Q: The target is the mitochondrial ATP synthase F(1) complex subunit delta of Dictyostelium discoideum: SDLLTFSLLSPHQTIYKDKKAQLVTLPGAKGIFGVAKNHVPRIAELKPGVIQINHENGDLEKFFISGGFAFVNPDASCYINTIEAVPIDQLDAEEVKNGLARYTQLYNDAQEENAKAVALIGLETYQQMAFACGVSA

The starting nanobody, numbered sequentially along its chain, is: EVQLVESGGGLVQPGGSLRLSCAASGRTDGIFVMGWFRQAPGQEREFVALINLNLDIPDYSDSAKGRFTISRDNAKNTVYLQMNSLKPEDTGVYFCAALSGSLLLKMYWGQGTQVTVSS

A: All structures and outcomes here are computed predictions, with no experimental confirmation.

Q: Binder Phe32 rests on target Pro11, and binder Leu105 on target Gly68, Phe69 and Ile83. How would F32R+L105M change the interaction?

A: It is predicted to weaken it greatly, so the starting design remains the baseline. No reliable pose emerges. A charged arginine may suit the Pro11 surface poorly, but this trial cannot separate the mutations.

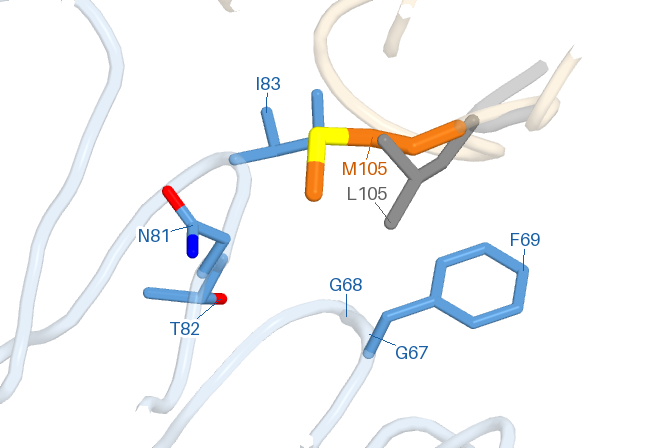
L105M is overlaid on the starting pose near target Gly68, Phe69 and Ile83, with the old side chain gray, the new one orange and target residues blue. Each close-up shows one of several predicted models, with close polar atoms joined by dashes; the text counts only contacts that most of the models share.

Q: Binder Leu104 touches target Ile121, and binder Leu105 the Phe69 patch. Does L104I+L105S make the binder stick better?

A: No, predicted binding stays roughly where it was, and the baseline stands. Ile104 keeps its partner, while Ser105 retains target Phe69 and Ile83 but loses Gly68. Packing gained by binder Leu99 and Leu103 may compensate.

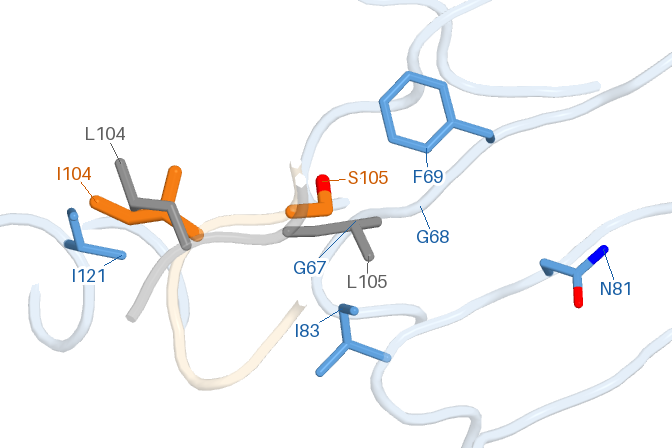
L104I+L105S is shown with target Phe69, Ile83 and Ile121.

Q: Binder Phe32 meets target Pro11, while binder Asn54 hydrogen-bonds to that proline's backbone and leans on target His12. Would F32Y+N54T be expected to raise or lower binding?

A: Most likely neither, so the pair is dropped. Tyr32 still meets Pro11, suggesting another aromatic ring fits. Thr54 loses the hydrogen bond, which seems dispensable in this pairing.

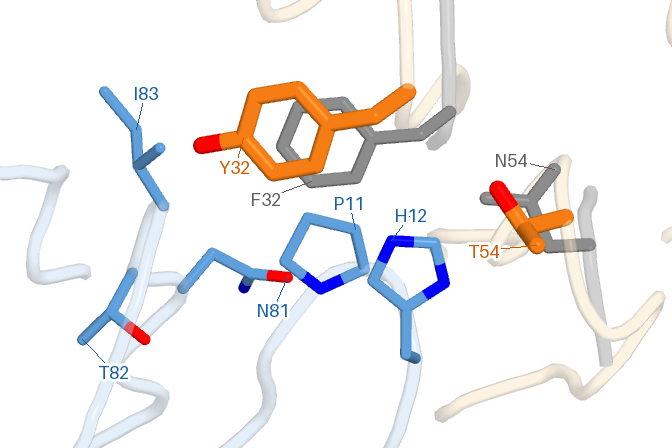
F32Y+N54T is shown with target Pro11 and His12.

Q: Binder Asp59 sits near the like-charged target Asp18, and binder Leu105 covers target Gly68, Phe69 and Ile83. What would D59E+L105M do to the interaction?

A: It is predicted to strengthen it, and this becomes the baseline. Glu59 remains near Asp18 but reaches target Leu9 and Lys17. Met105 keeps leucine's contacts and adds target Asn81 and Thr82. Longer, flexible side chains probably cover these strands better, though either mutation could be responsible.

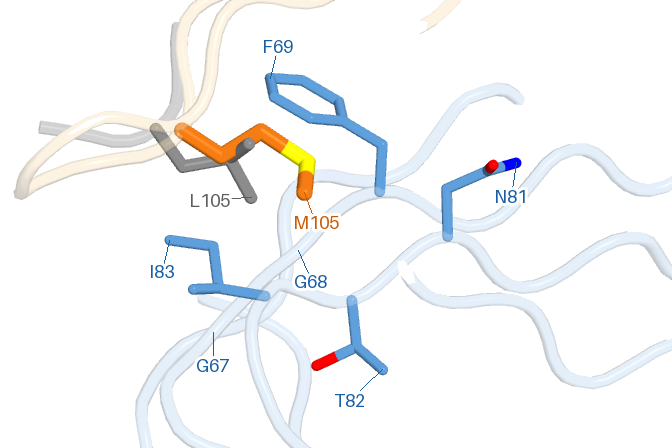
L105M is shown with target Phe69, Asn81, Thr82 and Ile83.

Q: In the binder's CDR2, Ile57 only grazes target Thr14 and Lys17, and Glu59 lies against target Leu9 and Lys17. Does I57E+E59F improve binding?

A: Yes, predicted binding improves, and both mutations join the baseline. Glu57 hydrogen-bonds to Thr14 and forms a salt bridge with Lys17. Phe59 spreads across target Ser7, Leu9, Thr14, Lys17 and Tyr79, with no charge to repel Asp18. Polar pairing, broader packing or both could explain the gain.

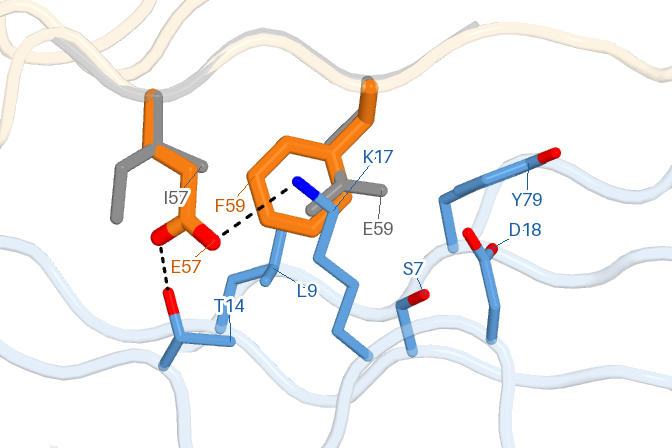
I57E+E59F is shown with target Leu9, Thr14, Lys17 and Tyr79.

Q: Phe32, in the binder's CDR1, now contacts target Ser10 and Pro11. Relative to the baseline, would F32W raise or lower binding?

A: Raise it, according to the prediction, so it is carried forward. Trp32 keeps both contacts and adds target Leu9, Asn81 and Ile83. Its larger ring system probably helps by bridging two stretches of the target chain.

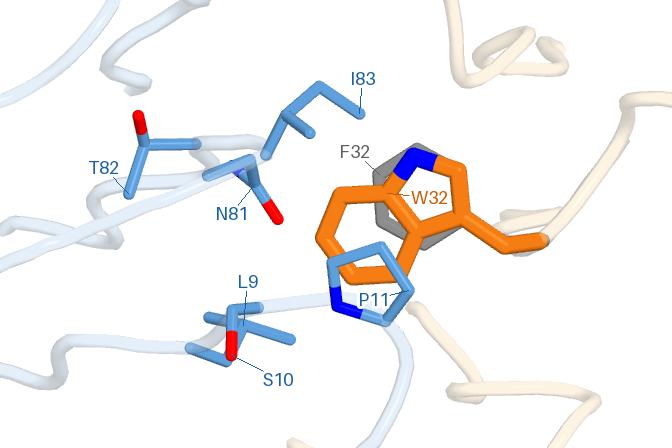
F32W is shown with target Leu9, Ser10, Pro11, Asn81 and Ile83.

Q: Binder Phe59 spans target Ser7, Leu9, Thr14, Lys17 and Tyr79. How would F59E change the interaction?

A: The modelled strength hardly changes, and Phe59 stays. Glu59 packs against just Leu9 and Lys17, close to target Asp18. Binder Glu57 loses its salt bridge and its packing on Thr14 but keeps the hydrogen bond. Neither the ring nor that salt bridge therefore seems essential.

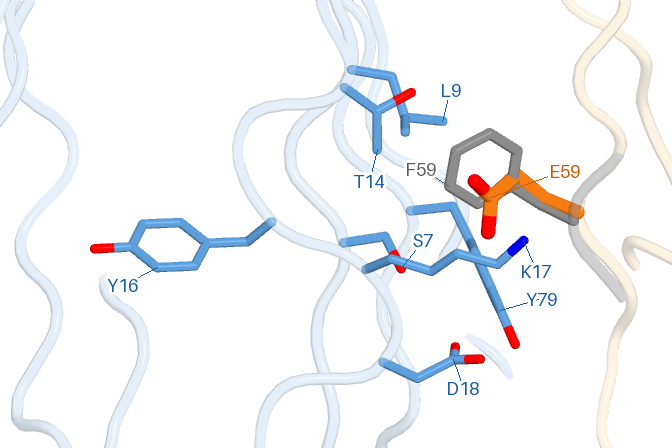
F59E is shown with target Leu9, Lys17, Asp18 and Tyr79.

Q: Gly101, in the binder's CDR3, skims target Ile83. Does G101S make the binder hold on better?

A: No, computed binding is about the same, so glycine remains. Ser101 also only skims Ile83, and its hydroxyl apparently finds no target partner.

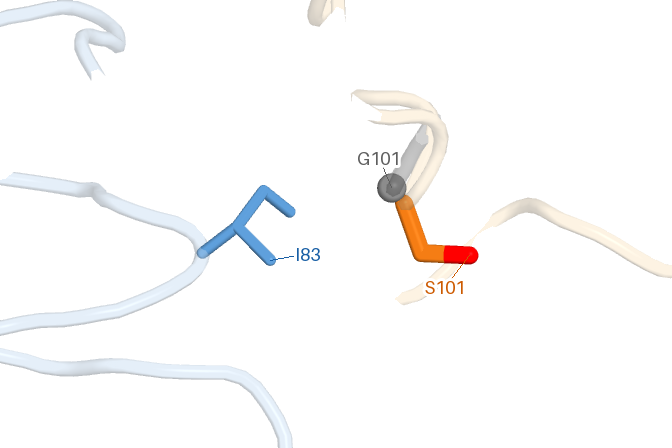
G101S is shown with target Ile83.

Q: Binder Val33 scarcely reaches target Asn81, while binder Glu57 pairs with target Thr14 and Lys17. Would V33L+E57V be expected to raise or lower binding?

A: Lower it sharply, by the prediction, so the baseline holds. Leu33 only brushes target Leu9, Phe71 and Asn81, and Val57 makes neither the hydrogen bond nor the salt bridge. Losing that polar pairing is a plausible cause, although the bulkier Leu33 might also disturb the binder.

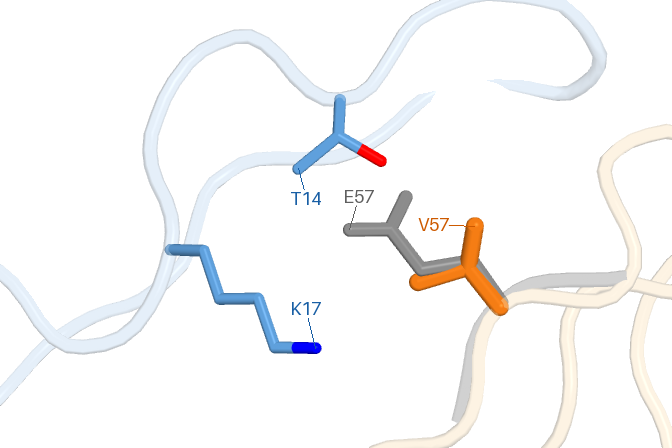
E57V is shown with target Thr14 and Lys17.

Q: Binder Gly101 has only that glancing contact with target Ile83. How would G101A affect the interaction?

A: It is expected to make little difference and is not kept. Ala101 grazes target Pro11 and Ile83, and binder Asn52 loses its hydrogen bond to Pro11. A methyl group probably adds too little surface to matter.

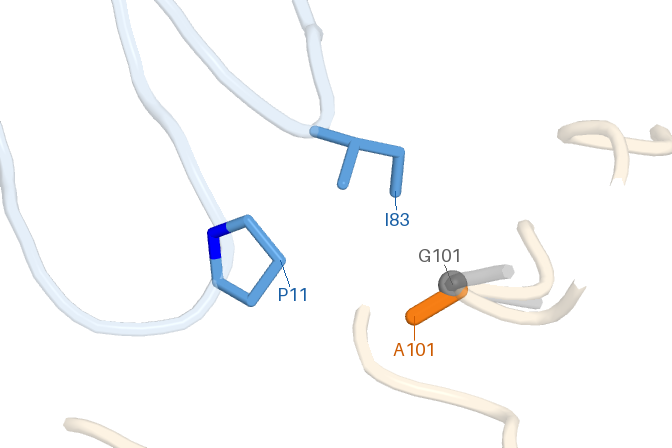
G101A is shown with target Pro11 and Ile83.

Q: Binder Gly101 and Leu104 now lie at the fringes of target Ile83 and Ile121, respectively. Does G101S+L104R tighten binding?

A: No, predicted binding stays level, and the baseline is unchanged. Ser101 remains peripheral, Arg104 settles against Ile121, and binder Leu99 and Leu103 gain packing. The contacts do not explain why no benefit follows.

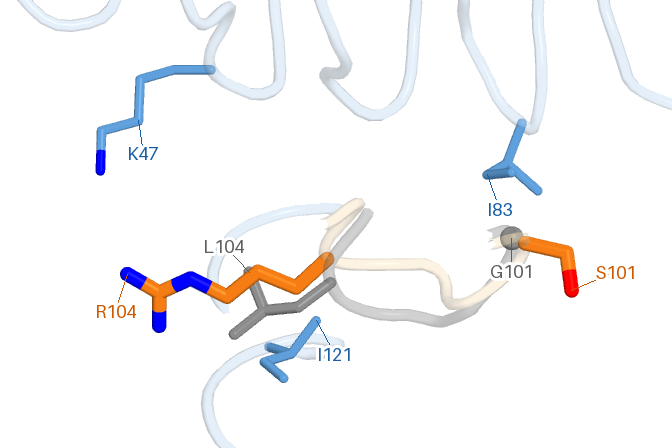
G101S+L104R is shown with target Lys47, Ile83 and Ile121.

Q: With binder Leu104 just brushing target Ile121, would L104R alone raise or lower binding?

A: Neither, in the prediction, so leucine stays. Arg104 again lies against Ile121, presumably through its hydrocarbon stem. This helix contact seems to count for little, which also fits the earlier isoleucine variant.

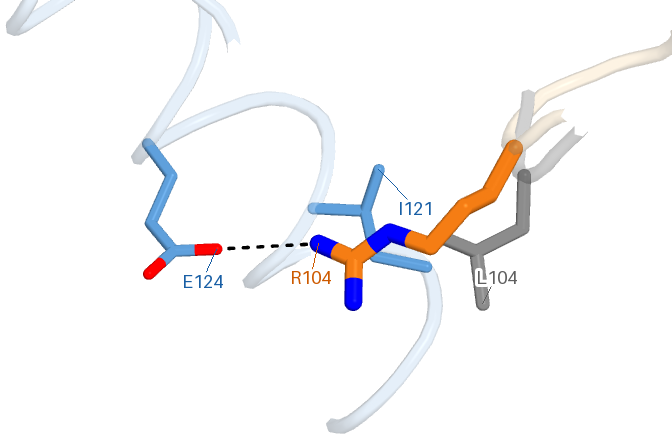
L104R is shown with target Ile121 and Glu124.

Q: Binder Trp32 covers target Leu9, Ser10, Pro11, Asn81 and Ile83, and binder Pro58 hydrogen-bonds through its backbone to target Lys17. How would W32I+P58K change the interaction?

A: It is predicted to weaken it severely, and the pair is discarded. Ile32 has no consistent target contact, while Lys58 keeps the backbone bond. Lost tryptophan packing is the likelier cause, but replacing a rigid proline with a positive charge near Lys17 may contribute.

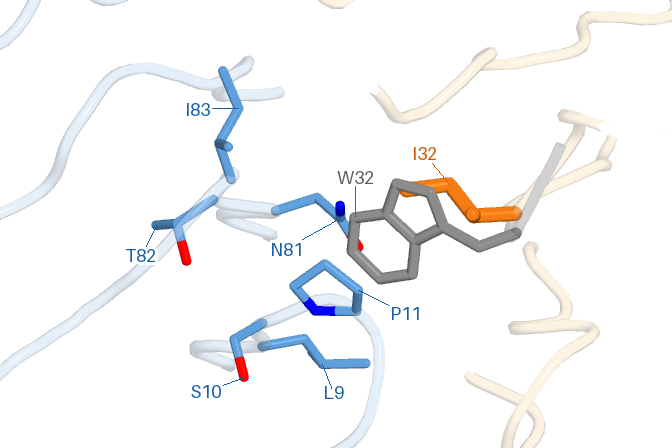
W32I is shown with target Leu9, Pro11, Asn81 and Ile83.

Q: Binder Glu57 engages target Thr14 and Lys17, and binder Gly101 hardly meets target Ile83. Does E57Y+G101N make the binder stick better?

A: No, modelled binding is much worse, so the baseline stands. Tyr57 touches and hydrogen-bonds to Lys17 but gives up Thr14 and the salt bridge. Asn101 rests against target Pro11 and Ile83. As with valine at 57, losing the Thr14 hydrogen bond may matter, though crowding by Asn101 cannot be excluded.

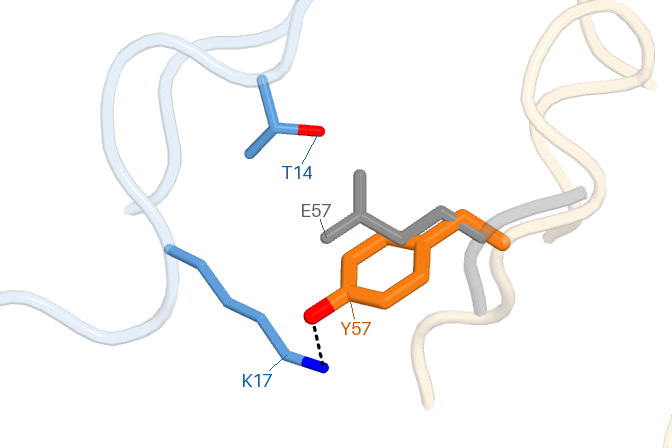
E57Y is shown with target Thr14 and Lys17.

Q: Binder Lys106 makes marginal contact with target Phe69. Would K106F be expected to raise or lower binding?

A: Neither; predicted binding is about unchanged, and lysine stays. Phe106 is just as marginal, so its ring seems poorly placed to stack on Phe69.

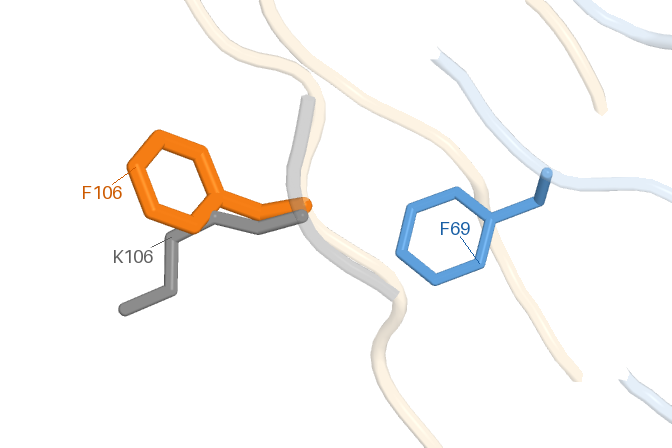
K106F is shown with target Phe69.

Q: Which design comes out best overall?

A: The one carrying F32W+I57E+D59F+L105M has a confidently modelled interface and is predicted to bind far better than the start: EVQLVESGGGLVQPGGSLRLSCAASGRTDGIWVMGWFRQAPGQEREFVALINLNLDEPFYSDSAKGRFTISRDNAKNTVYLQMNSLKPEDTGVYFCAALSGSLLMKMYWGQGTQVTVSS

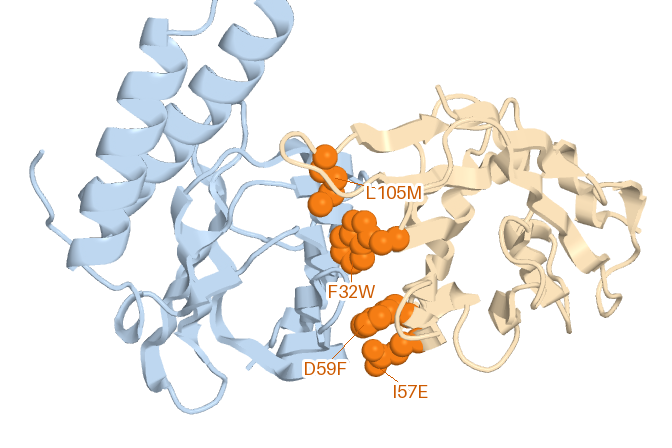
The final complex shows the target in pale blue and the binder in pale orange, with side chains that differ from the start as orange spheres.

Q: What does this target want from a binder?

A: The predictions favor a large aromatic at binder position 32, reaching from target Pro11 to Ile83. Tryptophan there is the only gain isolated by a single mutation. From paired mutations, they also favor glutamate at 57, facing target Thr14 and Lys17, and methionine at 105, across target Phe69 and Asn81 to Ile83. Binder position 59 accepts phenylalanine or glutamate.

Around these, binder Phe37, Phe47, Leu50, Leu99, Met107 and Trp109 cover a hydrophobic surface that includes target Ile43, Phe69 and Phe71, though no trial tests them. Small residues at binder position 101 and the substitutions at 104 and 106 bring no predicted gain. The predictions argue against arginine or isoleucine at 32 and valine or tyrosine at 57, with the caution that each appears alongside a second mutation.